# Mutating a minibinder against a polymerase nucleotidyl transferase domain

The target was a polymerase nucleotidyl transferase domain-containing protein from the Terrabacteria group.

Target sequence: MDKQQVLDKLNAHKERLDKFAVKALFLFGSVARDEASPDSDVDFLVEFERPVGLFTLLSLKAYLEELLGCSVDVGTPSSLRPHLRETVLKEAIRAV

Starting binder sequence: QYEFRVRELKNYKGISEEDREQLELEYEEYAGDKEGFKRFLRRLKKAAIEMKEKIKNDPDYETKKAILDGYIEFIDDALKKLDQ

The predicted pose of the binder on its target:
């Protein structure tokens, strides 16, 4: 799935993301760089409205995989390794 | 069988307080739809397994794997009890 297809799908379903306490969702990685292959994961960073546990994160991952029909990786900015943080934040695109 | 007791599940203490609260709320929202709640748990298990595969090269893999395995054990015990 290419970048524009991902953004279009998320925009069409953004009200459903409120169930997961999503404040913002950012696309990064190969899809954001227009370098994705058919087997590429779609990588997201999520900012939550409030503290959440692992079940919320897993539920969001499962929802996004169902919505997009491909493998999805979801993480938070605080979970980024320090040496990758600058690179990821430079390429990140706000999707929601 | 709504008298499913979260505190009696395996690895209950390895589950964060936020997650314990979320699970109780989800259980209540399913309101007798036992099969629906089981589907929710299976989706969580699948997502946890997939996340575990994706972090194999993470420097903190062993710690993160142990947390995810604990969540999977918790989910499996919940599914087992819901089948009783």

All structures and outcomes below were predicted by computation and judged at the binding interface, not measured.

Design 1. The mutation Glu26Gln altered a residue in the binder's first helix that had no lasting contact with the target. Against the starting sequence, the first reference, it won on predicted binding by a wide margin. Gln26 hydrogen-bonded to target Arg16 and lay against Phe20, while binder Asp19 lost its hydrogen bonds to the target backbone. A neutral amide may have suited a spot beside an aromatic ring better than a charge did. This design became the reference.

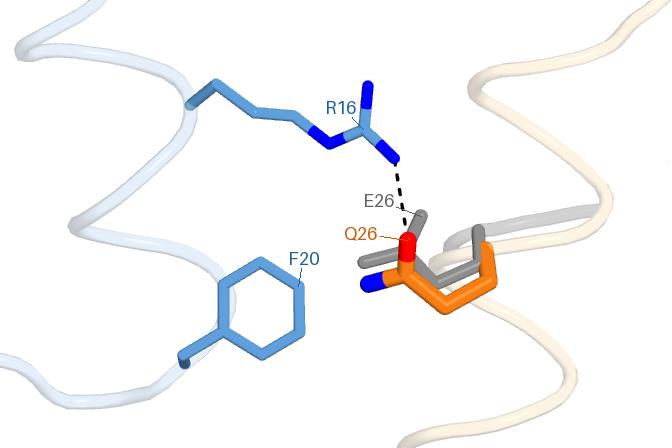
Glu26Gln near target Arg16 and Phe20, with the old binder laid onto the new pose; old side chains are gray, new ones orange and target residues blue. The close-ups each come from a single predicted structure, whose polar contacts are dashed; some don't hold up in repeat predictions, and the text doesn't count them.

Design 2. Arg43Leu replaced a second-helix arginine that rested on target Ala62 and Glu66 and formed a salt bridge with the latter. Predicted affinity came out far behind the reference. Leu43 only grazed those residues, so in this setting it apparently gave up the bridge without a snug fit in return. The reference stood.

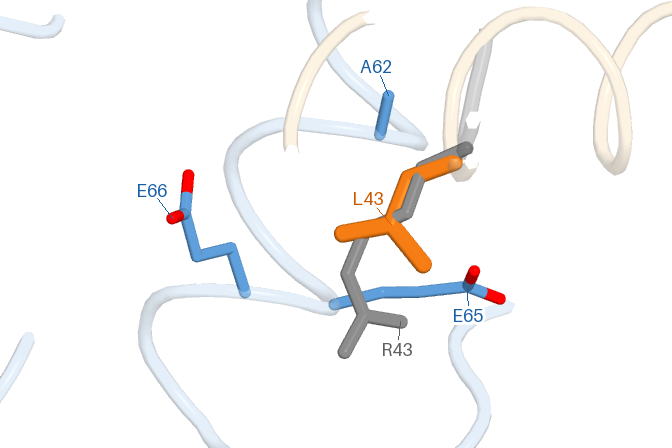
Arg43Leu beside target Ala62, Glu65 and Glu66.

Design 3. Arg39Lys changed another second-helix arginine salt-bridged to target Glu66. Modelled binding held steady, and the reference was kept. Lys39 made no lasting contact, but binder Ile15 and Ile75 reached target Phe55. Either the bridge mattered little or these gains offset its loss.

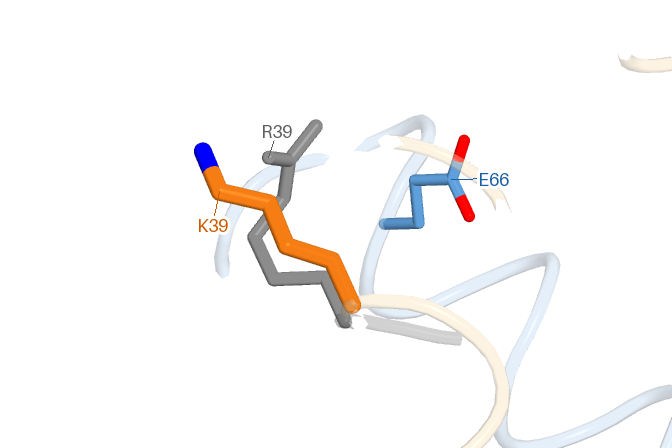
Arg39Lys near target Glu66.

Design 4. Tyr12Ile changed a loop residue clear of the target, and Glu50Arg replaced a second-helix partner in a salt bridge with target Lys61. With both, the binder was predicted to grip much worse. Ile12 remained out of contact, while Arg50 put a positive charge near Lys61. Repulsion was a plausible cause, though neither mutation was tested alone, and both were dropped.

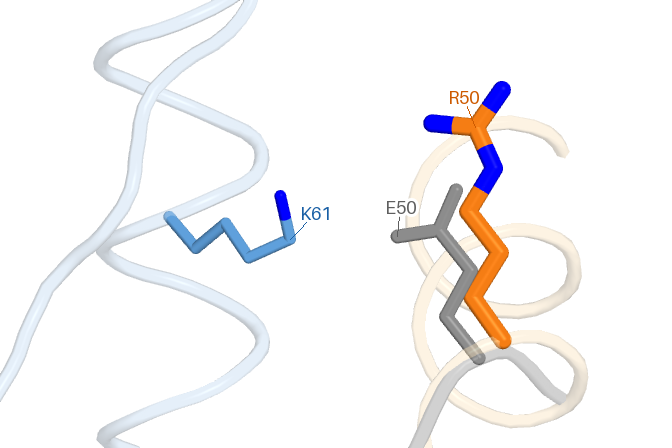
Glu50Arg near target Lys61.

Design 5. Leu68Phe enlarged a third-helix residue that leaned on target Leu54. It sharply reduced predicted binding and was set aside. Phe68 still met Leu54, but binder Gln22 lost target Phe20 and binder Ala47 lost target Leu58. The ring may have disturbed how the binder's helices sat together.

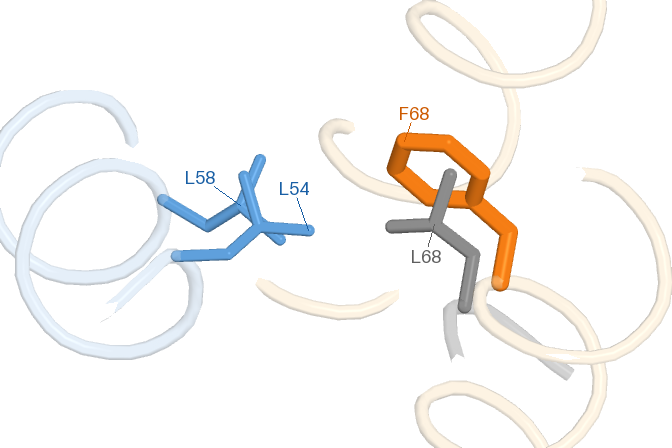
Leu68Phe beside target Leu54 and Leu58.

Design 6. Glu29Ala removed a first-helix side chain salt-bridged to target Arg16 and Lys19, and Ile67Thr changed a third-helix residue off the interface. Against the reference, the pair won on predicted binding. Ala29 nestled against both basic residues, Thr67 made no contact, and binder Tyr71 gained a hydrogen bond to the backbone of target Phe55. Exposed salt bridges often repay little of the cost of shedding water, which might explain why these were dispensable, but neither mutation could be credited alone. This design became the reference.

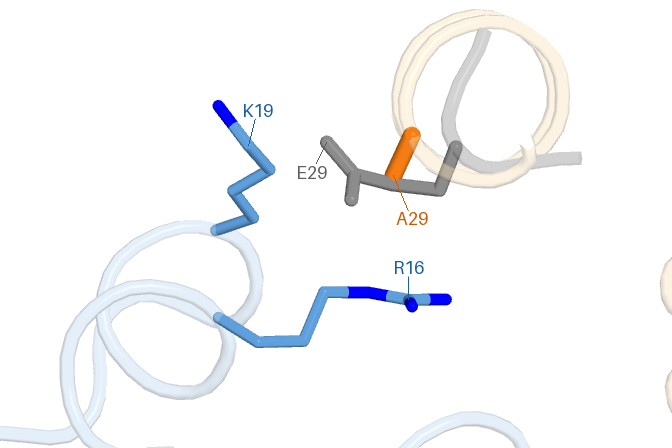
Glu29Ala beside target Arg16 and Lys19.

Design 7. Gln26Asn shortened the amide that met target Arg16 and Phe20, and Ala29Ser added a hydroxyl beside target Arg16 and Lys19. Computed affinity came out behind the reference, which was retained. Asn26 kept Phe20 but lost the hydrogen bond, and Ser29 only brushed its neighbours. Asparagine was probably too short, although serine may have shared the blame.

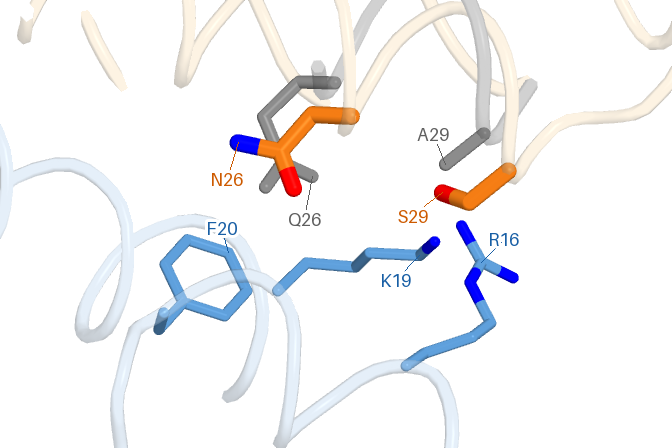
Gln26Asn and Ala29Ser near target Arg16, Lys19 and Phe20.

Design 8. Phe4Leu in a loop and Asp77Glu in the third helix, both off the interface, accompanied Arg43Leu. Arg43 by then lay against target Ala62, Glu65 and Glu66, still bridging to Glu66. Modelled binding rose, and this design became the reference. Leu4 and Glu77 made no contacts, but Leu43, unlike in design 2, sat firmly against all of arginine's partners. Nonpolar contact may have replaced the bridge here, enabled by either the accompanying mutations or those inherited from design 6.

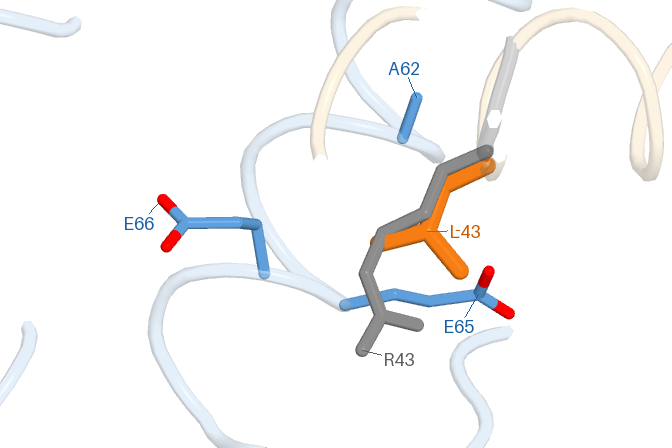
Arg43Leu against target Ala62, Glu65 and Glu66.

Design 9. Ala29Glu changed the alanine resting on target Arg16, and Leu68Phe enlarged a leucine now just skimming target Leu54 and Leu58. The binder was predicted to hold the target far less well, and both were discarded. Glu29 scarcely reached target Lys19, Phe68 met Leu54, and binder Gln22 and Gln26 lost hydrogen bonds to target Thr56 and Arg16. Given design 5, phenylalanine alone might have accounted for the decline.

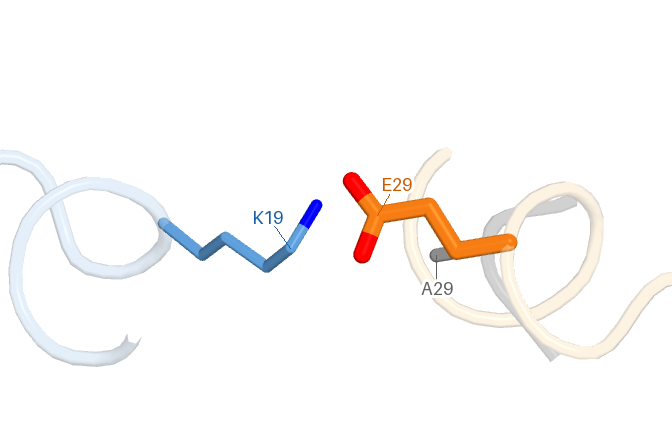
Ala29Glu near target Lys19, with the old binder laid onto the new pose.

Design 10. Ala29Tyr, Leu43Phe and Leu44Asn were combined. Ala29 had touched target Arg16; Leu43, target Ala62, Glu65 and Glu66; and second-helix Leu44, target Phe55, Leu58 and Ser59. Together they greatly reduced computed binding and were not kept. Tyr29 retained Arg16, Phe43 held only Glu66, and Asn44 hydrogen-bonded to Ser59 but lost Leu58. A polar amide on this hydrophobic patch was one likely cost, and the poorer fit at position 43 another.

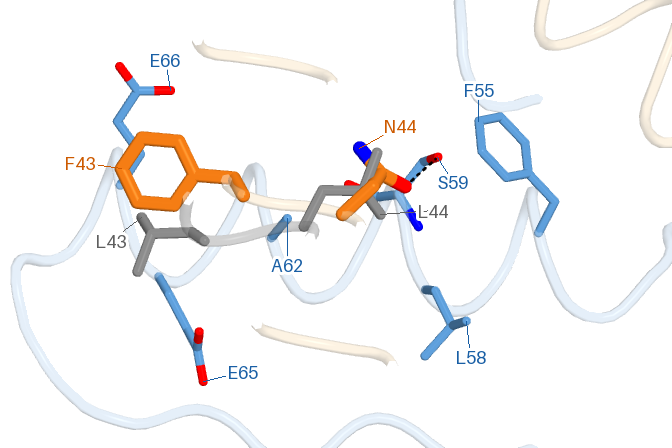
Leu44Asn and Leu43Phe facing target Phe55, Leu58, Ser59, Ala62, Glu65 and Glu66.

Design 11. Gln22Leu replaced a first-helix residue that touched target Phe20 and Phe55 and hydrogen-bonded to target Thr56 and the Lys19 backbone. It tied on predicted binding with the reference, which stayed. Leu22 lay against Phe20, Phe55 and Thr56, so hydrophobic contact apparently made up for the missing hydrogen bonds.

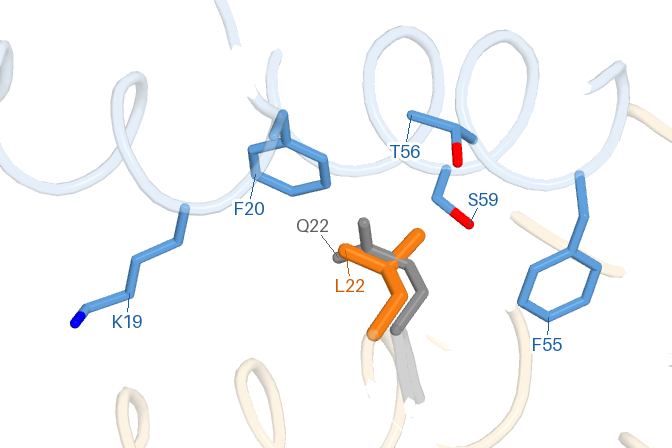
Gln22Leu among target Lys19, Phe20, Phe55, Thr56 and Ser59.

Design 12. Ala48Leu, Glu50Lys and Lys54Val changed second-helix residues that lightly touched target Leu58, Lys61 and Asp73, respectively. Predicted affinity came out far behind, leaving the reference in place. Leu48 settled against Leu58, but Lys50 and Val54 had no partners, and binder Leu44 and Tyr71 lost target Ser59 and Leu54. Crowding by Leu48 or the loss of complementary charges could have been responsible.

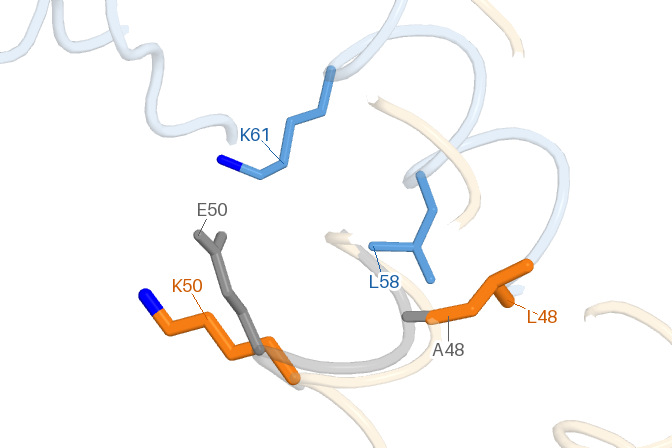
Ala48Leu and Glu50Lys near target Leu58 and Lys61.

Design 13. Gln22Glu put a charge on the residue linking target Lys19, Phe20, Phe55 and Thr56. Modelled binding dropped, and the mutation was rejected. Glu22 kept only Phe55. A carboxylate cannot donate a hydrogen bond and is costly to bury, so it probably offered neither glutamine's advantage nor leucine's.

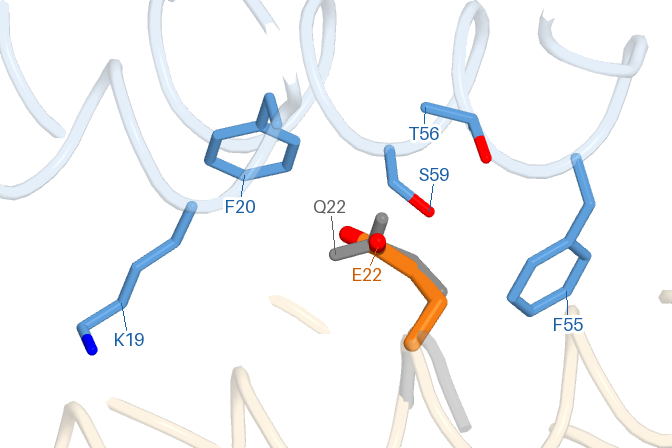
Gln22Glu among target Lys19, Phe20, Phe55, Thr56 and Ser59.

Design 14. Arg39Ile removed the salt bridge to target Glu66, and Phe40Met replaced a second-helix ring lying on target Ser59, Ala62 and Tyr63. The predicted grip was much worse, and the reference stood. The binder could not be placed reliably, so no new contacts could be read. Since design 3 had tolerated losing the bridge, suspicion fell on the missing ring, though isoleucine might also have done harm.

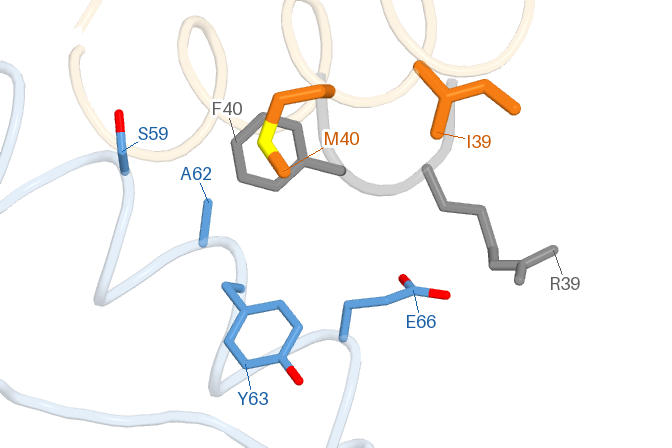
Phe40Met and Arg39Ile near target Ser59, Ala62, Tyr63 and Glu66.

Design 15. Leu68Lys introduced a charge where leucine skimmed target Leu54 and Leu58. It severely reduced predicted binding and was abandoned. The binder's position on the target was too uncertain to interpret. Such light contacts hardly explained the loss; Leu68 may instead have supported the binder's own fold.

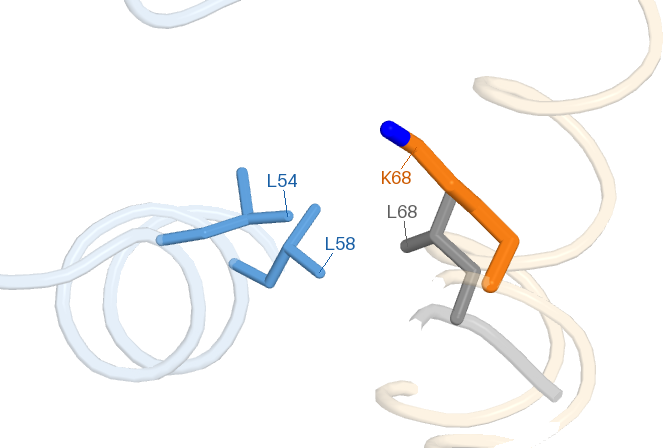
Leu68Lys near target Leu54 and Leu58.

Design 16. Leu44Phe enlarged the residue seated on target Phe55, Leu58 and Ser59. Against the reference, it tied on computed binding and was not adopted. Phe44 kept the same partners, while binder Ala47 lost target Leu58 and binder Tyr30 gained a close contact with target Glu66. The patch seemed to accept either hydrophobic side chain without rewarding extra bulk.

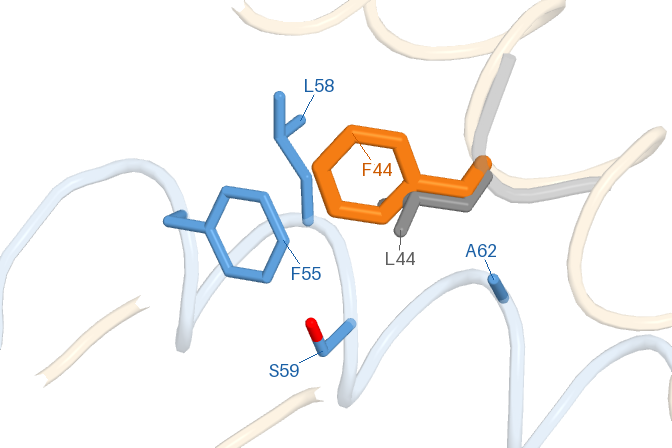
Leu44Phe against target Phe55, Leu58, Ser59 and Ala62.

Design 17. Asp19Trp changed a first-helix residue touching target Phe55, and Leu43Met changed the leucine on target Ala62, Glu65 and Glu66. Modelled affinity came out far behind the reference, so neither was kept. Trp19 still touched Phe55, but binder Ile15 lost that contact, binder Tyr71 lost its backbone hydrogen bond there, and Met43 no longer reached Glu66. Tryptophan may have crowded the Phe55 site, although its effect was not isolated.

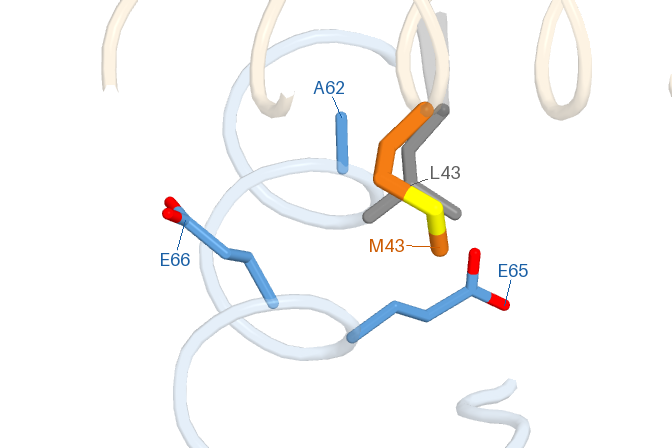
Leu43Met beside target Ala62, Glu65 and Glu66.

Design 18. Gln22Tyr and Gln26Met replaced the glutamines that flanked target Phe20 and hydrogen-bonded to target Thr56 and Arg16, respectively, while Leu68Gly removed the side chain near target Leu54 and Leu58. Predicted binding fell steeply, and the reference remained. Tyr22 touched target Phe55 and Thr56 and hydrogen-bonded to Ser59, but Met26 and Gly68 made no contact. Losing the hold on Arg16 and Phe20 probably hurt, and glycine may also have loosened the third helix.

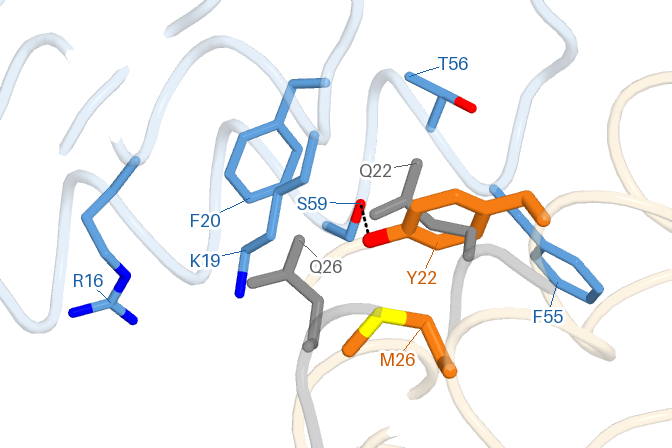
Gln22Tyr and Gln26Met near target Arg16, Lys19, Phe20, Phe55, Thr56 and Ser59.

Design 19. Gln26Glu exchanged the amide at target Arg16 and Phe20 for a carboxylate. The binder was predicted to grip the target worse, and the mutation was not kept. Glu26 formed a salt bridge with Arg16 and still touched Phe20, but binder Gln22 lost target Phe55 and Thr56, and binder Tyr30 lost Arg16. As design 1 had suggested, a neutral group seemed to fit better, even where a charge could find a partner.

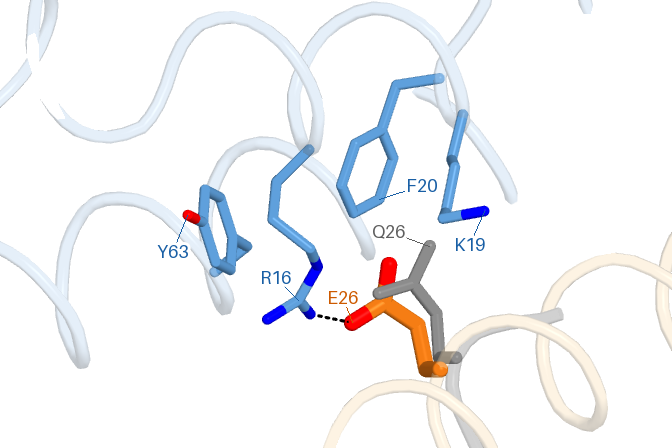
Gln26Glu near target Arg16, Lys19, Phe20 and Tyr63.

The best binder overall was design 8, carrying Phe4Leu, Glu26Gln, Glu29Ala, Arg43Leu, Ile67Thr and Asp77Glu. Its interface was modelled with confidence, and its predicted binding far exceeded that of the starting binder.

Final sequence: QYELRVRELKNYKGISEEDREQLELQYEAYAGDKEGFKRFLRLLKKAAIEMKEKIKNDPDYETKKATLDGYIEFIDEALKKLDQ

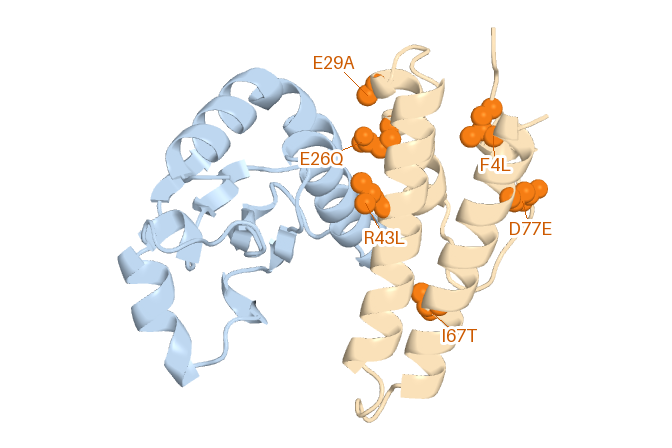
The final complex, with the target pale blue, the binder pale orange and side chains that differ from the start as orange spheres.

The predictions favored a binder that covered the target's helical face from Leu54 to Glu66 with mostly hydrophobic side chains. Target Phe55 was the hub, met by binder Ile15, Asp19, Gln22, Leu44, Tyr71 and Phe74. Position 44 accepted leucine or phenylalanine, and Phe40 appeared worth keeping against target Ser59, Ala62 and Tyr63. Leucine served at position 43, but only in the right sequence context. Toward target Arg16, Lys19 and Phe20, the predictions favored neutral residues: glutamine at 26, glutamine or leucine at 22 and, less certainly, alanine at 29.

They argued against glutamate at 22 or 26 and against phenylalanine or lysine in place of Leu68. Evidence from combined mutations also cautioned against a positive charge at 50, a polar residue at 44 and added bulk at 19 or 48. Overall, close fit and neutral hydrogen bonds appeared to count for more than added salt bridges.